A nanobody against RNA 2'-phosphotransferase from Paenibacillus

The target, possibly a single domain of the enzyme, is: MDKKTELSLSKFISKVLRHEAKRFGLDQDEDNFVNLTQFIQVIRQEFTGSASIVDIQYLLTSSEKQGIKRFQIEGDKVRATYKHTWKKGKQLNDNFTNDEL

The starting binder, a nanobody, is: QVQLQESGGGLVQAGGSLRLSCAASGTIDDVVLQGWYRQAPGKERELVASILFFGNIYYADSVKGRFTISRDNAKNTVYLQMNSLKPEDTAVYYCAVHDVDVNPNPEPLEYWGQGTQVTVSS

A model of the two together, with the target as the first chain:
Amino acid sequence: MDKKTELSLSKFISKVLRHEAKRFGLDQDEDNFVNLTQFIQVIRQEFTGSASIVDIQYLLTSSEKQGIKRFQIEGDKVRATYKHTWKKGKQLNDNFTNDEL
Amino acid sequence: QVQLQESGGGLVQAGGSLRLSCAASGTIDDVVLQGWYRQAPGKERELVASILFFGNIYYADSVKGRFTISRDNAKNTVYLQMNSLKPEDTAVYYCAVHDVDVNPNPEPLEYWGQGTQVTVSS
């Protein structure tokens, strides 16, 4: 996958998870997680470029900003992170930060 | 198209070990996740361990250090090695394969086994 497509895919993943999960029929739980498989299906259906399952999973596990993972996969669910979600012991409960990664 | 058959459950004393197997028949394409779930009486089904397509592994906190998931692609089989079993591990264990369809408007595809009972006596 070339760098231009990777950047576009990364931005689209982030937009869906951070801002538009409901628009795409993804139900967020109380900790902002959505179902991983449903999310990957949405990205493959809706991304305007070519994105394989491999590419999507790679970005979900490897994408970082300032040394911080931008996304969190936990078992069969996934969410976007924010700068405050990992700095303190209760960061997973901080639902109101706007510091996107 | 895909059928999953669990085996290896049973009755075991606390502190014992069991190895669960999940054999898949048919073709598994576009896999997102292969995993083991369990459901204890009166509780919701929970993910115990999973392996993503590229091999990233997850364990629930309650089983970390005691359970090991592995995959043998040549046999189309996923295993769950369960050591140091506790009465709290008593449940029906299900294997699952989650994949996606490349068609424009499908629901995600999930394949489930019939379940295997694990009972841990004190």

The site combines helical residues of the target, between L36 and T61, with a strand and loop at I73 to D76. On the helical part, binder V32 lies against target L36, T37 and I40, binder F53 and F54 meet target V54, and CDR3 reaches target T37, I40, Q41 and I53. Binder L33, Y37, L47, L52 and Y58 cover the strand and loop. Numbering is sequential along each chain and follows no antibody scheme.

Each step edits the parent, meaning the best design so far, and is compared with it. All structures and outcomes are computed, so each verdict reflects a predicted interface and no laboratory measurement.

Step 1 makes the edit F54L in CDR2, where the phenylalanine rests against target V54. The modelled interface improves greatly, and the variant becomes the parent. L54 lies against target Q57 and Y58 and forms a backbone hydrogen bond to Q57, which binder L52 now also touches. The smaller, branched side chain probably lets the loop settle more closely against the helix.

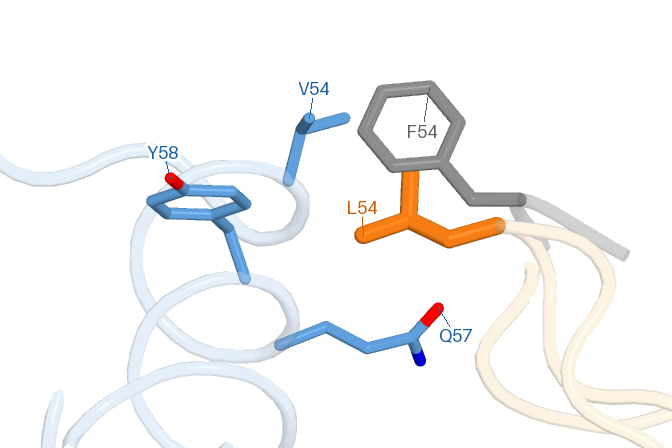
F54L beside target V54, Q57 and Y58, with the old side chain gray, the new one orange and target residues blue. Dashes in these pictures mark polar contacts in a single prediction; the text goes by what most predictions agree on, which may be fewer bonds.

Step 2 tries D30E in CDR1. The aspartate touches target I53, but in this parent it lacks the salt bridge to target R44 that it has in the starting design. The variant ranks about level, and the parent stays. E30 keeps the I53 contact and, being a methylene longer, reaches R44. An exposed ion pair may return little more than it costs in lost hydration and flexibility.

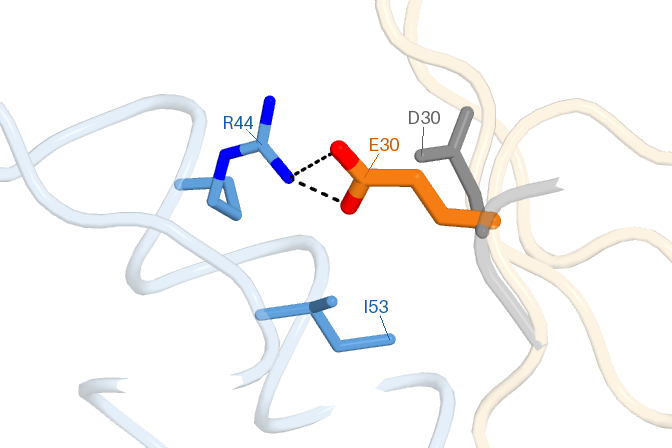
D30E with target R44 and I53.

Step 3 combines F53Y in CDR2 with P104K in CDR3. F53 touches target V54 and hydrogen bonds through its backbone to target Q57, while P104 has no lasting contact with the target. The pair is predicted to be advantageous, and both edits are carried forward. Y53 repeats the contacts of the phenylalanine, and K104 finds no steady partner. The contacts do not explain the gain, and neither edit can be credited alone.

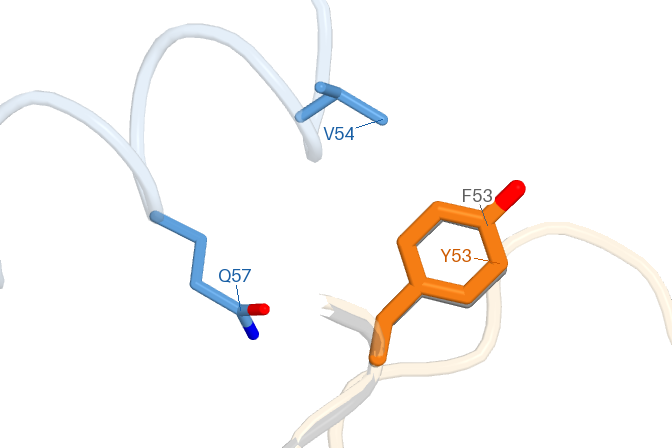
F53Y with target V54 and Q57.

Step 4 applies D30E to the new parent, whose aspartate still lies against target I53. The ranking hardly moves, and the edit is left behind. E30 again holds I53 and pairs with target R44, so in both backgrounds this salt bridge seems to offer little net benefit.

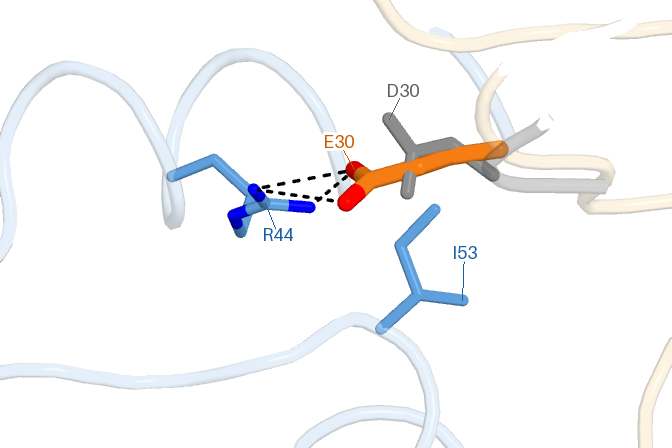
D30E shown against target R44 and I53.

Step 5 introduces P106Y in CDR3, at a proline that only grazes target Q41 and Q45. The edit is predicted to be tolerated, without enough benefit to replace the parent. The tyrosine spreads over target F24, V42, Q45 and E46 and hydrogen bonds to E46. Losing the rigidity of proline may offset these additions. A larger footprint need not be a more favorable one.

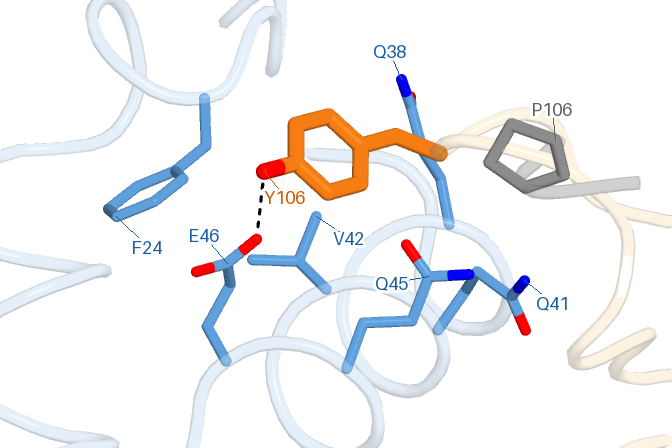
P106Y near target F24, Q41, V42, Q45 and E46, with the old binder superimposed on the new pose.

Step 6 makes E107I, replacing a CDR3 glutamate in marginal contact with target Q41. The modelled interface is about as good as before, and the parent is retained. The isoleucine has no persistent contact with the target, which suggests that a hydrophobic group here has nothing to bury itself against.

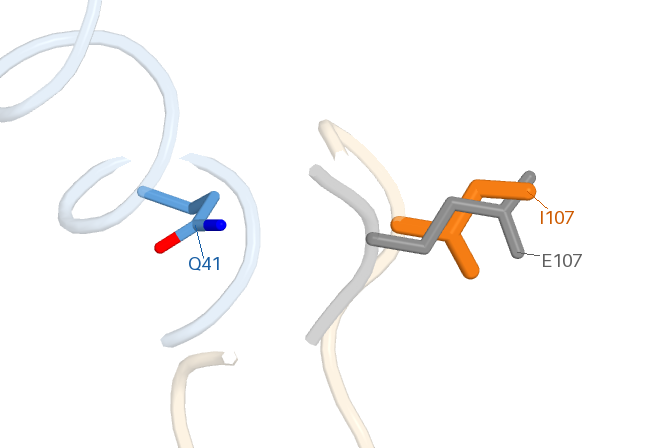
E107I with target Q41.

Step 7 reverses a charge in CDR3 with D99K, where the aspartate just brushes target T37. This variant is expected to be a stronger binder and takes over as the parent. K99 is equally marginal to T37, so direct contacts do not account for the result. A shift in overall electrostatics or in the preferred shape of the loop is possible.

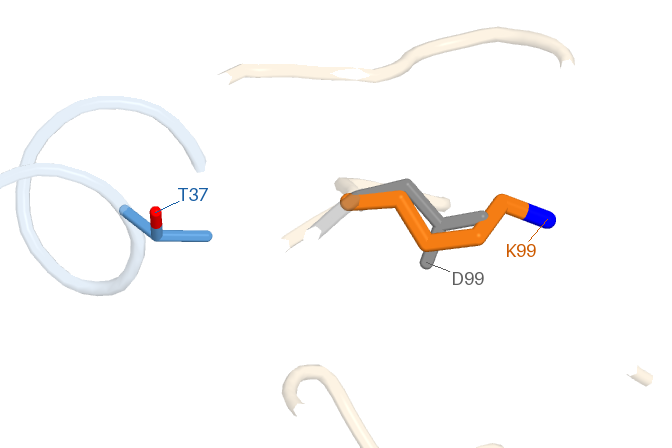
D99K with target T37.

Step 8 pairs V32Y in CDR1 with Y58N in CDR2. V32 sits against target L36, T37 and I40, with a backbone hydrogen bond to target Q57, and binder Y58 covers target E74 and G75. The modelled interface deteriorates sharply, and both edits are dropped. Y32 keeps the valine's contacts, reaches target I53 and adds hydrogen bonding to T37, which binder L109 now touches too. N58 retains G75 but loses E74. The large ring may crowd a space suited to valine, or the strand may lose useful aromatic cover, but this step cannot separate the two.

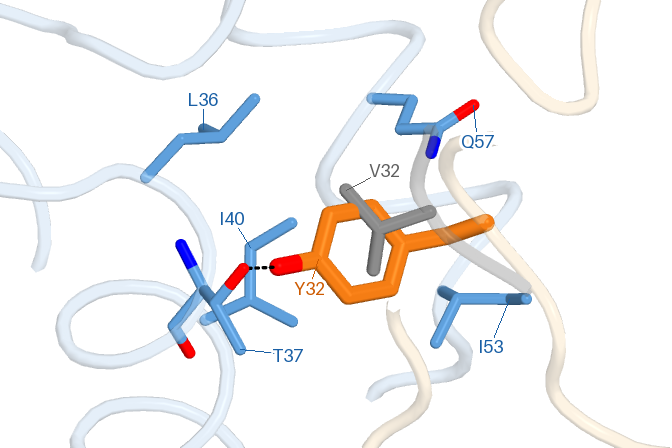
V32Y among target L36, T37, I40, I53 and Q57.

Step 9 brings together L52S in CDR2 and H98D in CDR3. The leucine contacts target Q57 and I73, and the histidine leans on target T37. The variant ranks far worse and is discarded. It cannot be placed reliably on the target, so no new contacts can be described. Removing nonpolar bulk beside I73 and putting a carboxylate beside T37 are both plausible causes, alone or together.

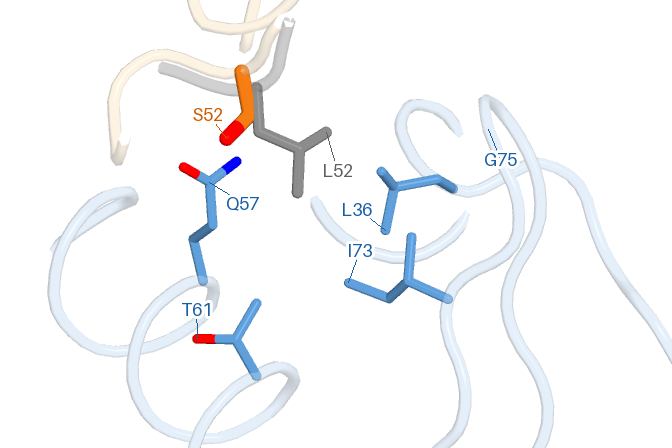
L52S near target L36, Q57, T61, I73 and G75, with the variant superimposed on the parent's pose.

Step 10 tests L109P in CDR3, where the leucine touches target Q41. The predicted effect is neutral, leaving the parent in place. P109 makes no steady contact, but its neighbor, binder P108, now meets Q41 and may compensate.

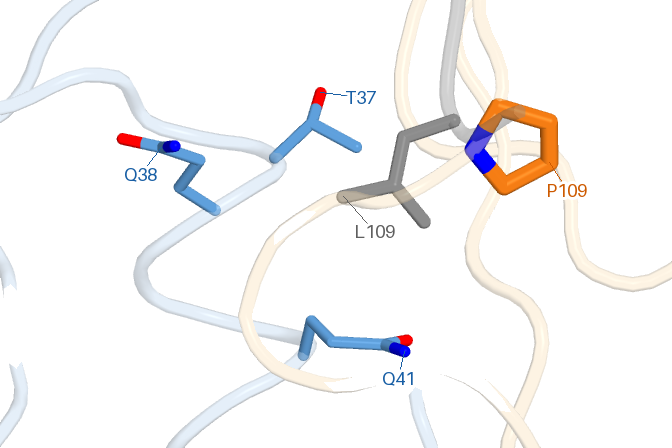
L109P with target T37, Q38 and Q41.

Step 11 returns to the original CDR2 residue with L54F. The leucine lies against target Q57 and Y58 and bonds to Q57 through its backbone. A weaker binder is expected, so the leucine stays. F54 touches target V54, Q57 and Y58, yet the backbone hydrogen bonds from binder positions 53 and 54 to Q57 disappear, as does the contact of binder L52 with Q57. Together with step 1, this suggests that the ring keeps the loop from seating closely.

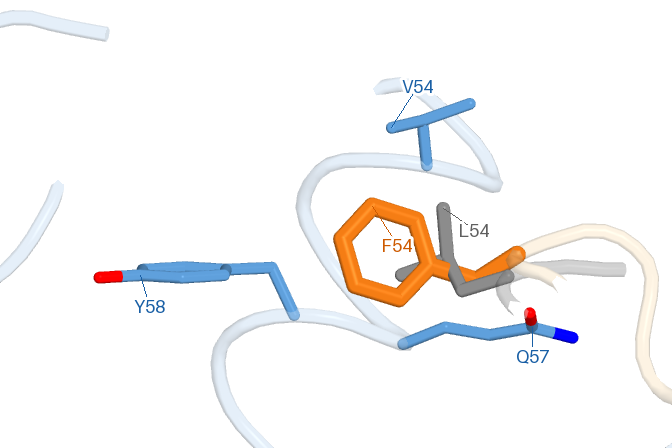
L54F with target V54, Q57 and Y58.

Step 12 makes the edit L52M, at the CDR2 leucine that meets target Q57 and I73. The design ranks much like the parent, which is kept. Methionine preserves both contacts and extends to target T61, while binder V32, Y53 and L54 lose their backbone hydrogen bonds to Q57. Added packing from a flexible, nonpolar chain may balance that loss, and the bonds do not appear indispensable.

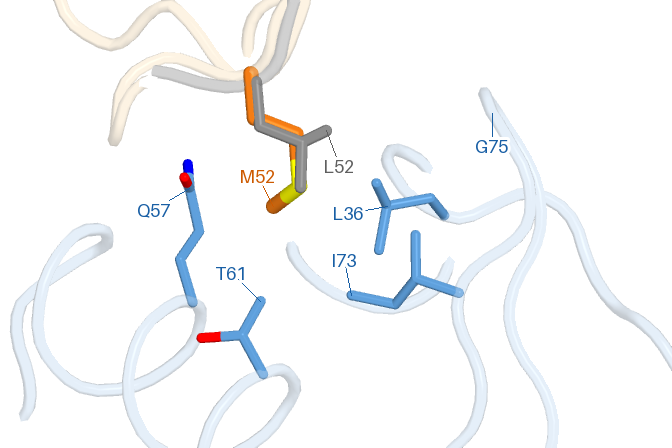
L52M among target L36, Q57, T61, I73 and G75.

Step 13 turns to S50N in CDR2, where the serine scarcely reaches target G75. No clear change in predicted binding follows, and the edit is not adopted. The asparagine rests on G75 and hydrogen bonds to its backbone. That bond probably replaces one to water, leaving little net gain.

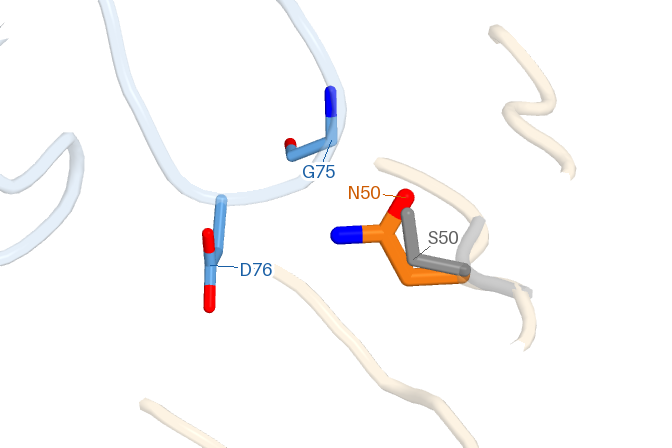
S50N with target G75 and D76.

Step 14 introduces L52W, again replacing the leucine that touches target Q57 and I73. The edit is predicted to be severely damaging and is rejected. The tryptophan contacts target L36, Q57, T61 and I73, but the surrounding interface shifts. Binder Y53 loses its backbone bond to Q57, binder L54 trades target Y58 for V54, and binder V102 in CDR3 leaves target R44. Since methionine is tolerated despite disturbing the bonds to Q57, the likelier problem is the rigid bulk of the indole, which may displace the binder more widely.

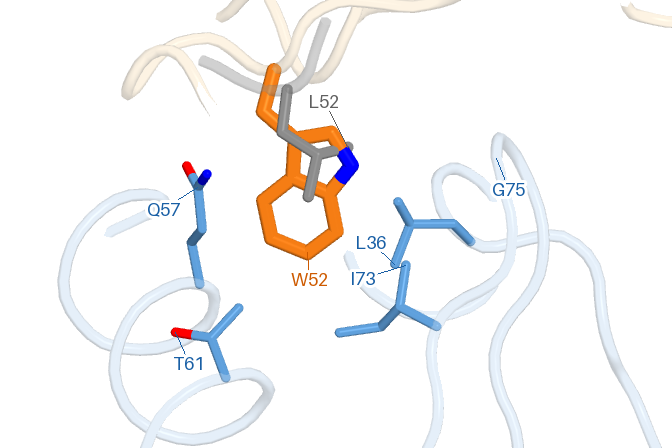
L52W among target L36, Q57, T61, I73 and G75.

Step 15 exchanges isomers with L109I, at the CDR3 leucine beside target Q41. The modelled interface holds about steady, and the parent stands. The isoleucine has no lasting target contact, implying that the leucine's touch on Q41 is worth little.

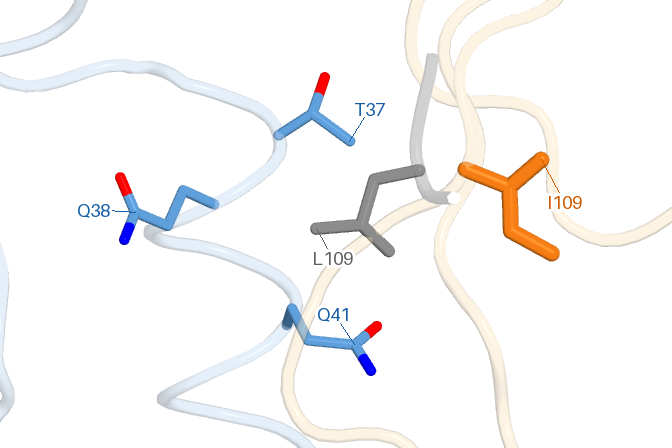
L109I with target T37, Q38 and Q41.

Step 16 puts an aromatic ring in place of the same leucine on target Q41, through L109Y. The variant ranks alongside the parent and is not taken forward. Tyrosine also forms no steady contact. With proline, isoleucine and tyrosine all tolerated, this position appears peripheral.

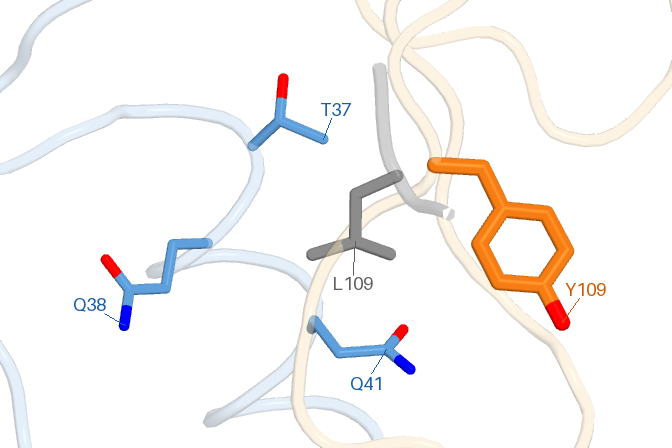
L109Y with target T37, Q38 and Q41.

The best design overall is the parent from step 7, which carries F53Y, F54L, D99K and P104K. It ranks far better than the starting nanobody, and its interface is predicted with confidence.

Its sequence is: QVQLQESGGGLVQAGGSLRLSCAASGTIDDVVLQGWYRQAPGKERELVASILYLGNIYYADSVKGRFTISRDNAKNTVYLQMNSLKPEDTAVYYCAVHKVDVNKNPEPLEYWGQGTQVTVSS

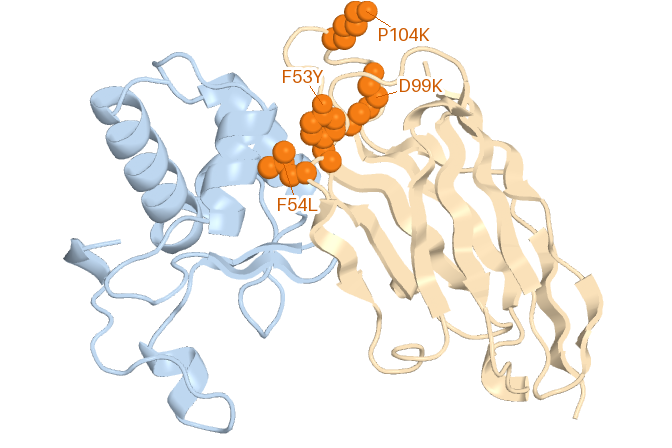
The final complex, with the target pale blue, the binder pale orange and side chains that differ from the start as orange spheres.

Against this target, the predictions favor a CDR2 that fits closely around target Q57 using medium-sized aliphatic side chains. The clearest evidence is at binder position 54, where leucine outranks phenylalanine in both directions of exchange. Binder position 52, facing target Q57 and I73, accepts leucine or methionine, and position 53 presents an aromatic ring to target V54. Lysine is favored over aspartate at binder position 99 for reasons the contacts leave open, while Y53 and K104 are supported only as a pair.

The rest of the favored interface places the binder's compact V32 on target L36, T37 and I40, with binder H98, V100, D101 and V102 along the same helical surface. Binder L33, L47 and Y58 cover the stretch from target E74 to D76, and binder Y37 hydrogen bonds to D76. None of these binder residues is edited alone, so their individual needs remain uncertain.

The predictions argue against tryptophan at binder position 52, against V32Y with Y58N, and against L52S with H98D. They are largely indifferent to the added salt bridge or hydrogen bonds at binder positions 30, 50 and 106, and to the edits at 107 and 109. They favor a close fit at the center of the site over extra contacts around its edge.